# Reading a minibinder's interface with a bacterial isomerase

A glycine lies in the middle of the binding site, on a helix. With no side chain, it leaves a low spot among the surrounding leucines and lysines. The target is 5-carboxymethyl-2-hydroxymuconate isomerase from Psychrosphaera, and the binder is a helical minibinder of 85 residues.

Target sequence: MPHCIIEHSENFNKNIDELISSVFTGAAASELFNENDIKTRTLSYANYQVGKTKSPFIHIAAKILSGRTDEQKAKLSGSILLQMKKLDLGDYILTIEVIDIHRESHAGN

Starting binder sequence: GEGRRRLRLADRLMDVLAQEDVDEELIRAFLDYYAALLYYLRYYPGGPPPKPPPEVEALLEAEAKGGKKGARKALKAIKAAKKKQ

The two are predicted to dock like this:
């Protein structure tokens, strides 16, 4: 049940559709999930700092149920990274993390 | 060390693979190697760093020697060889 959350500087508000499409495609390409279960969304930040600068950034958190190996998690972030590198977005700071959702307490419909 | 050097080459190759029409099997092989390399660097397992499959090794070597142009040339050769099979 993966949740892909794309946090980004507001300069990327014009790129939302391609960000969502790229992250979805990357998560699907990892072959860890049924693609219909991949949930992708954005959060835009007008107020932020990177070190002492206001460099454009994109940070992607892929939240997945626990139990995957570190190698599988690296494949997930690598698949997303590959798709993001296809986009021509200029210079920015890109980071991707994989976060375990506690399986035993997870609830949903 | 050799692992970190290989990671830098793999990162540069990622840029080429992202921009080229690359078959799914090659992408899978590259991502599996990339993941194994990251695992190796995190845990420092005994022995040498993971060895990439032949096609991935050829691309890493081509990128190391001729940059993006070298890697693209090697990709075209790999694609041509597969088409003849």
């Amino acid at each position: 049940m993966p949740h892909c959350i794309i946090e980004h500087s507001e300069n990327f508000n014009k790129n939302i559709d391609e960000l969502i499409s790229s992250v979805f495609t990357g998560a699907a390409a990892s072959e860890l999930f049924n693609e219909n279960d991949i949930k992708t969304r954005t959060l835009s930040y007008a107020n932020y700092q990177v070190g002492k600068t206001k460099s454009p950034f994109i940070h992607i958190a892929a939240k997945i149920l626990s139990g995957r190996t570190d190698e599988q998690k690296a494949k997930l972030s690598g698949s997303i990274l590959l798709q993001m590198k296809k986009l021509d977005l200029g210079d920015y700071i890109l980071t991707i993390e994989v976060i375990d959702i506690h399986r035993e307490s997870h609830a949903g419909n | 060390g050799e692992g970190r050097r290989r990671l830098r080459l793999a990162d540069r190759l990622m840029d080429v693979l992202a921009q080229e029409d690359v078959d799914e099997e090659l992408i899978r092989a590259f991502l599996d190697y990339y993941a194994a390399l990251l695992y190796y660097l995190r845990y420092y397992p005994g022995g040498p760093p993971p060895k990439p499959p032949p096609e991935v090794e050829a691309l890493l070597e081509a990128e190391a020697k001729g940059g993006k142009k070298g890697a693209r040339k090697a990709l075209k050769a790999i694609k041509a060889a597969k088409k003849k099979q």

Nothing here is measured in a lab: the structures are predicted, and each effect is judged by how the model rates the interface.

The glycine is target G78. At the start, the binder's first helix lays M14 and A18 against the stretch from target L81 to K86. Its second helix runs from target L82, touched by binder I27, to target D70, hydrogen-bonded by binder Y43. Salt bridges join binder D15, R28 and D32 to target K85, E31 and K75, respectively.

All changes are in the binder. Each variant is made from, and compared with, the working design, meaning the best one so far.

## 1. M14Y

M14Y is predicted to impair binding severely. The methionine lies against target L81, L82 and K85, and with tyrosine the model cannot place the binder reliably. Methionine can bend to follow a nonpolar surface, whereas a broad, rigid ring probably fits this one badly. M14 stays.

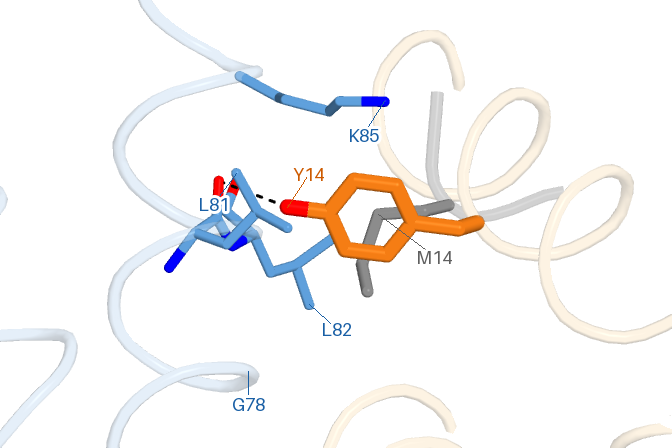
M14Y beside target G78, L81, L82 and K85, with the old side chain in gray, the new one in orange and target residues in blue. Dashes in these pictures mark polar contacts in a single prediction; the text goes by what most predictions agree on, which may be fewer bonds.

## 2. A35I

With A35I, computed binding goes down sharply. The alanine, on the second helix, sits against target A74 and K75, and the variant has no dependable docked position. An interface alanine often marks a place where helices approach closely, so the branched isoleucine may wedge them apart. The working design keeps A35.

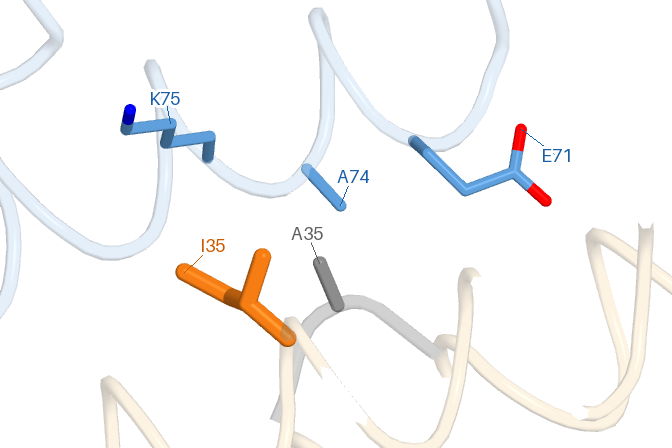
A35I with target E71, A74 and K75.

## 3. L38Q

L38Q comes out ahead in the prediction. Leucine rests on target A74, while glutamine only grazes it. Elsewhere, binder A18 gains a backbone hydrogen bond to target K86, and binder L31 gains contact with target K75. A polar side chain here may let the binder settle a little differently, with the benefit arising farther along the interface. Q38 joins the working design.

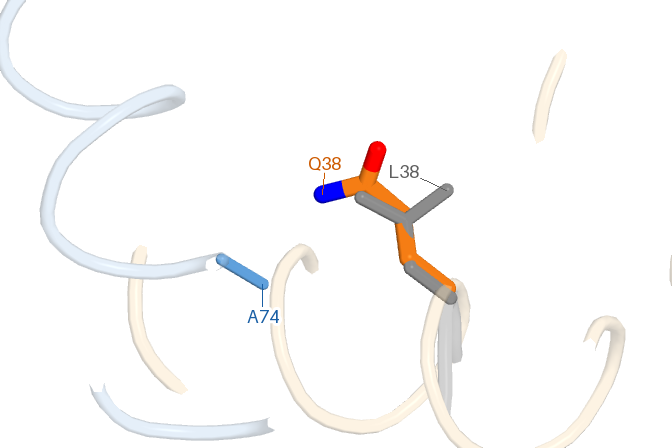
L38Q next to target A74.

## 4. A18R

The A18R variant is a much poorer predicted binder. Alanine nestles against target K85 and K86, with a backbone hydrogen bond to the latter, but arginine leaves the binder's placement uncertain. It brings both bulk and positive charge toward the lysines, and either could be responsible. The change is dropped.

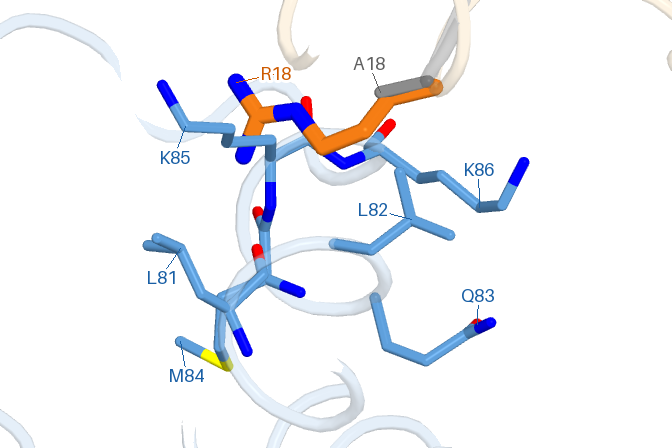
A18R, overlaid on the earlier design's pose, with target residues L81 through K86.

## 5. M14Q

M14Q comes out far behind in the prediction. Methionine's packing against target L81, L82 and K85 gives way to a complex the model cannot settle on. Glutamine has similar length and flexibility but ends in a polar amide, which suggests that the leucines need a nonpolar partner as well as a suitable shape. M14 is retained.

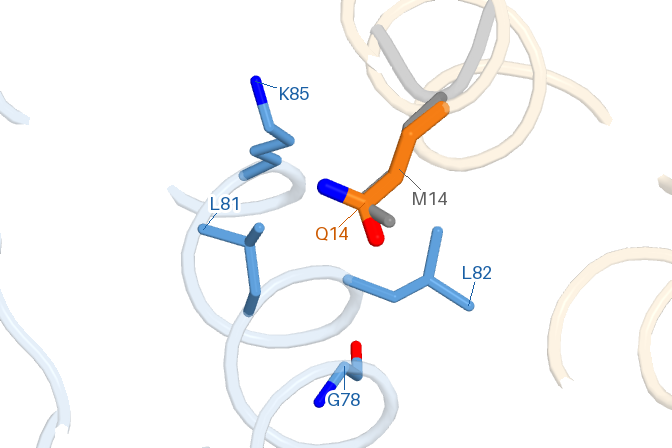
M14Q, superimposed on the earlier design's pose, with target G78, L81, L82 and K85.

## 6. L31A

L31A is predicted to impair binding greatly. The leucine reaches across target K75, G78 and S79, and no convincing arrangement emerges with alanine. Leucine probably fills the low spot by the glycine, which a lone methyl group would leave empty. L31 stays.

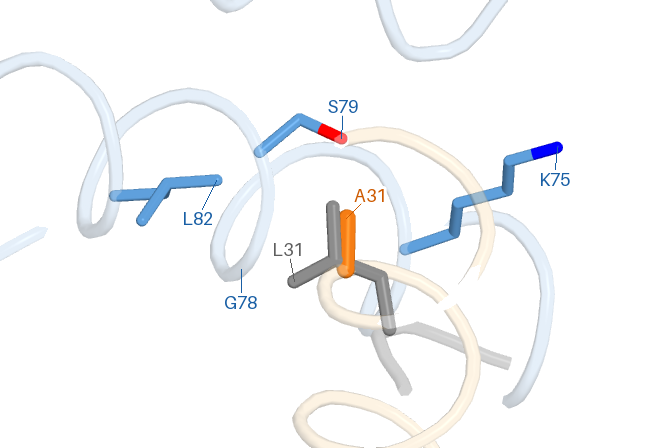
L31A with target K75, G78, S79 and L82.

## 7. L31V

Computed binding goes down steeply with L31V. Where leucine covers target K75, G78 and S79, valine yields no trustworthy complex. Valine is nonpolar too, but it is shorter, branches next to the backbone and is less at home in a helix. Together with L31A, this suggests that the position needs reach. The leucine is kept.

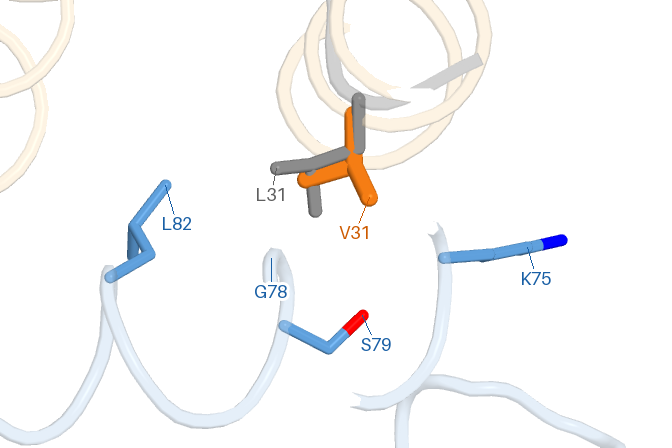
L31V with target K75, G78, S79 and L82.

## 8. Y34W

Y34W is predicted to improve binding. Both rings lie on target G78, so the contact partner is unchanged. Glycine lets a flat ring come close to the helix backbone, and tryptophan's larger face plausibly covers that surface more fully. W34 is carried forward alongside Q38.

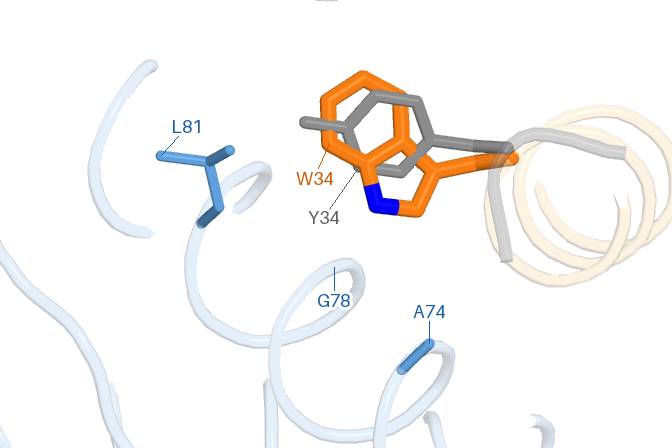
Y34W near target A74, G78 and L81.

## 9. Q38S

Q38S comes out about level in the prediction. In the current working design, glutamine rests against target A74, whereas serine scarcely reaches it. That contact therefore seems to contribute little, and either polar residue serves. The working design keeps Q38.

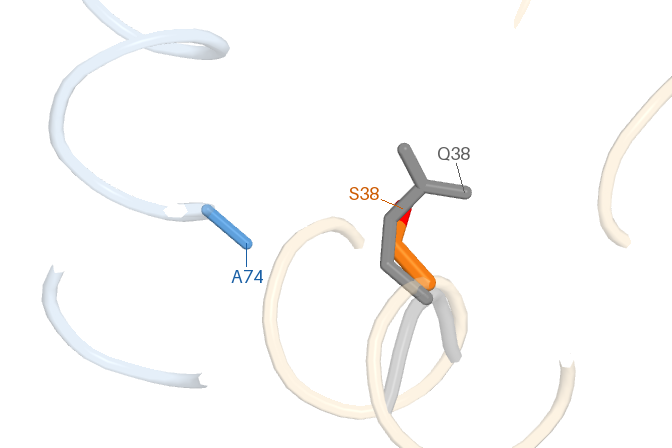
Q38S next to target A74.

## 10. M14I and E63I

Together, M14I and E63I give a poorer predicted binder. Isoleucine at 14 still touches target L82 and K85 but loses methionine's contact with L81. Position 63, on the binder's third helix, has no consistent target contact before or after. Shorter reach at 14 is a plausible cause, though the two changes cannot be separated. Neither is kept.

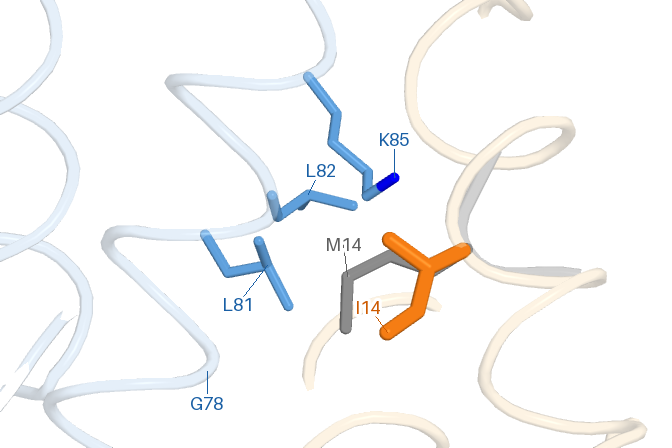
M14I with target G78, L81, L82 and K85.

## 11. M14Q

M14Q, now made in the design carrying W34, sends computed binding far down. Methionine again lies against target L81, L82 and K85, and glutamine again leaves the docking unresolved. The tryptophan apparently cannot make up for a polar group facing the leucines. M14 remains.

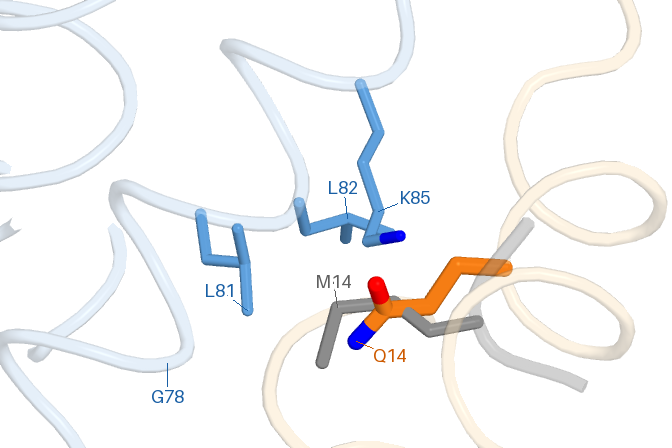
M14Q, laid over the earlier design's pose, with target G78, L81, L82 and K85.

## 12. Y43F

Y43F comes out far behind in the prediction. Tyrosine both touches and hydrogen-bonds to target D70, and with phenylalanine the model finds no reliable binding position. Only the hydroxyl is removed, which points to the hydrogen bond as an anchor for this end of the interface. The change is discarded.

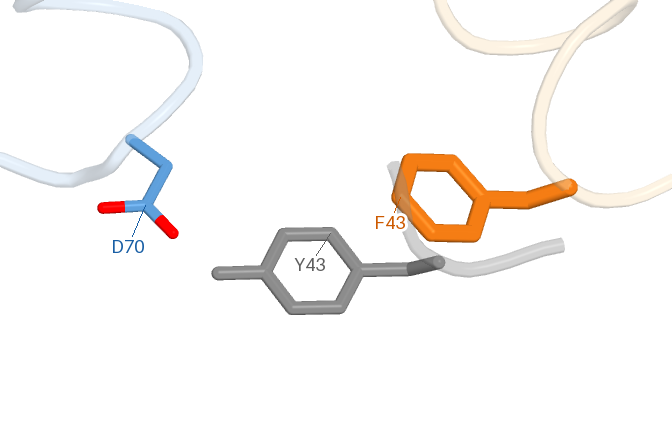
Y43F, overlaid on the earlier design's pose, with target D70.

## 13. D11Y

With D11Y, computed binding goes up. The aspartate, on the first helix, makes no lasting contact with the target, while tyrosine reaches target L81. The ring may extend the nonpolar cover that binder M14 provides one helical turn away. Y11 joins W34 and Q38 in the working design.

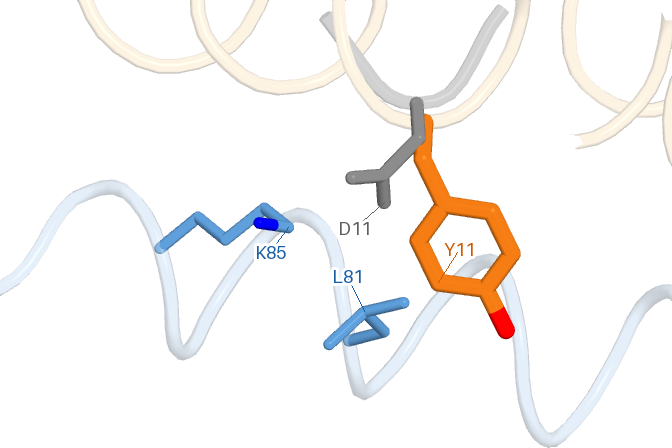
D11Y beside target L81 and K85.

## 14. W34N

W34N makes a far poorer predicted binder. Tryptophan at this stage spans target G78 and L81, and the asparagine variant has no well-defined place on the target. A small polar amide probably cannot cover the surface over the glycine as tyrosine or tryptophan can. W34 stays.

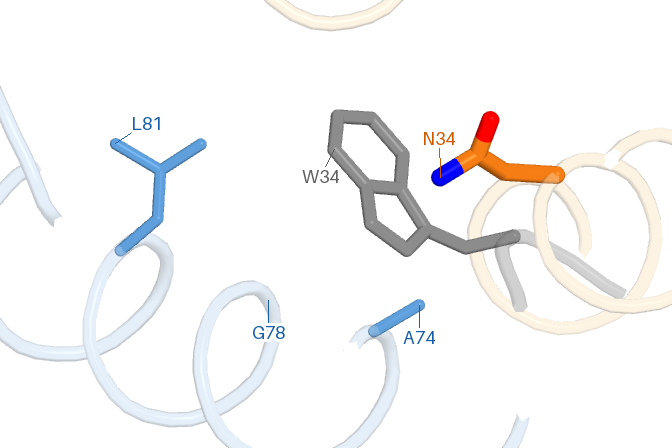
W34N near target A74, G78 and L81.

## 15. Y39Q

Y39Q leaves computed binding essentially unchanged. Tyrosine leans on target E71, and glutamine touches both D70 and E71. This acidic edge seems to accept either side chain, and touching an extra residue brings no evident gain. Y39 is retained.

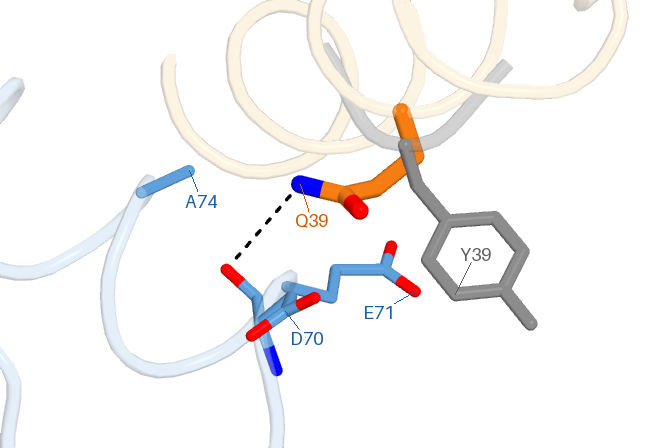
Y39Q with target D70, E71 and A74.

## 16. L7Q and Y43H

L7Q and Y43H together are predicted to improve binding. Histidine preserves the hydrogen bond to target D70 without tyrosine's packing against it. Binder position 7 has no regular target contact as either leucine or glutamine. Meanwhile, binder Y39 shifts from target E71 to D70, and binder Y11 loses its contact with target L81.

The smaller histidine may make the hydrogen bond more comfortably, or glutamine may suit the binder's own surface better. The contacts do not settle this, and neither change can be credited alone. Both are carried forward.

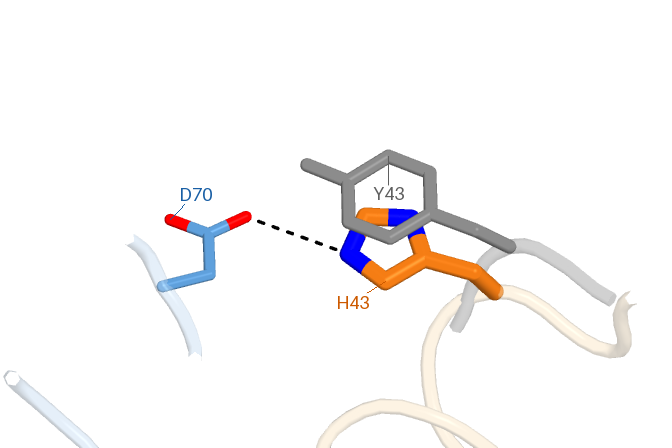
Y43H next to target D70.

## 17. M14D

M14D is predicted to impair binding drastically. Methionine covers target L81, L82 and K85, whereas aspartate gives no credible docked complex. Pairing an acid with the lysine might look attractive, but a short, charged side chain probably leaves the leucines uncovered and is costly to bury beside them. M14 stays.

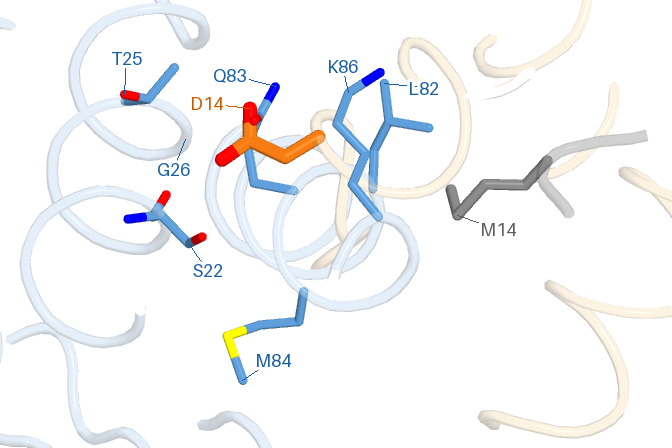
M14D, superimposed on the earlier design's pose, with target S22, T25, G26, L82, Q83, M84 and K86.

## The resulting design

The best design overall carries L7Q, D11Y, Y34W, L38Q and Y43H. It is a far better predicted binder than the starting design, and its interface is modelled with confidence.

Final binder sequence: GEGRRRQRLAYRLMDVLAQEDVDEELIRAFLDYWAALQYYLRHYPGGPPPKPPPEVEALLEAEAKGGKKGARKALKAIKAAKKKQ

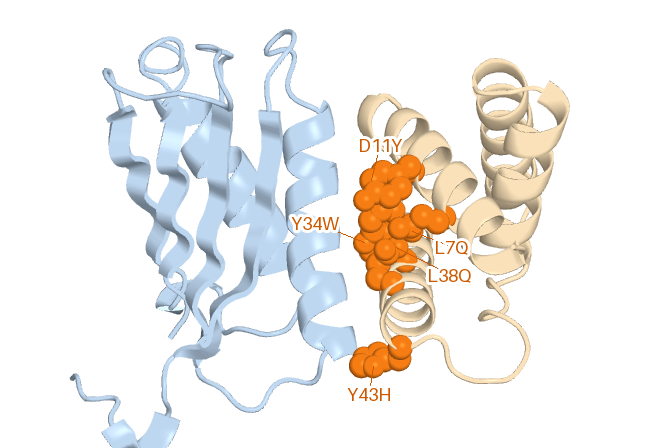
The whole final complex, with the target in pale blue, the binder in pale orange and the side chains that differ from the start as orange spheres.

## What this target wants from a binder

The predictions favor well-fitted nonpolar cover around target G78, L81 and L82. At binder position 14, that means long, flexible methionine, which fares much better than tyrosine, glutamine or aspartate. Position 31 appears to need leucine's reach, and position 34 a broad aromatic ring, with tryptophan the best of those tried.

Beside this core, the predictions favor small side chains at binder positions 18 and 35. At position 43 they favor a hydrogen-bond partner for target D70, such as histidine or tyrosine. The salt bridges from binder D15, R28 and D32 persist in the final model, although no variant tests them.

The edges are more permissive. Binder position 38 does better with glutamine than leucine and about equally well with serine, while 39 accepts tyrosine or glutamine. Tyrosine is preferred to aspartate at 11, though its contact with target L81 does not last.

The changes to avoid, on these predictions, are those that shorten the core side chains or make them polar, add bulk where alanine sits close, bring a large positive residue up to target K85 and K86, or remove the hydrogen bond to target D70.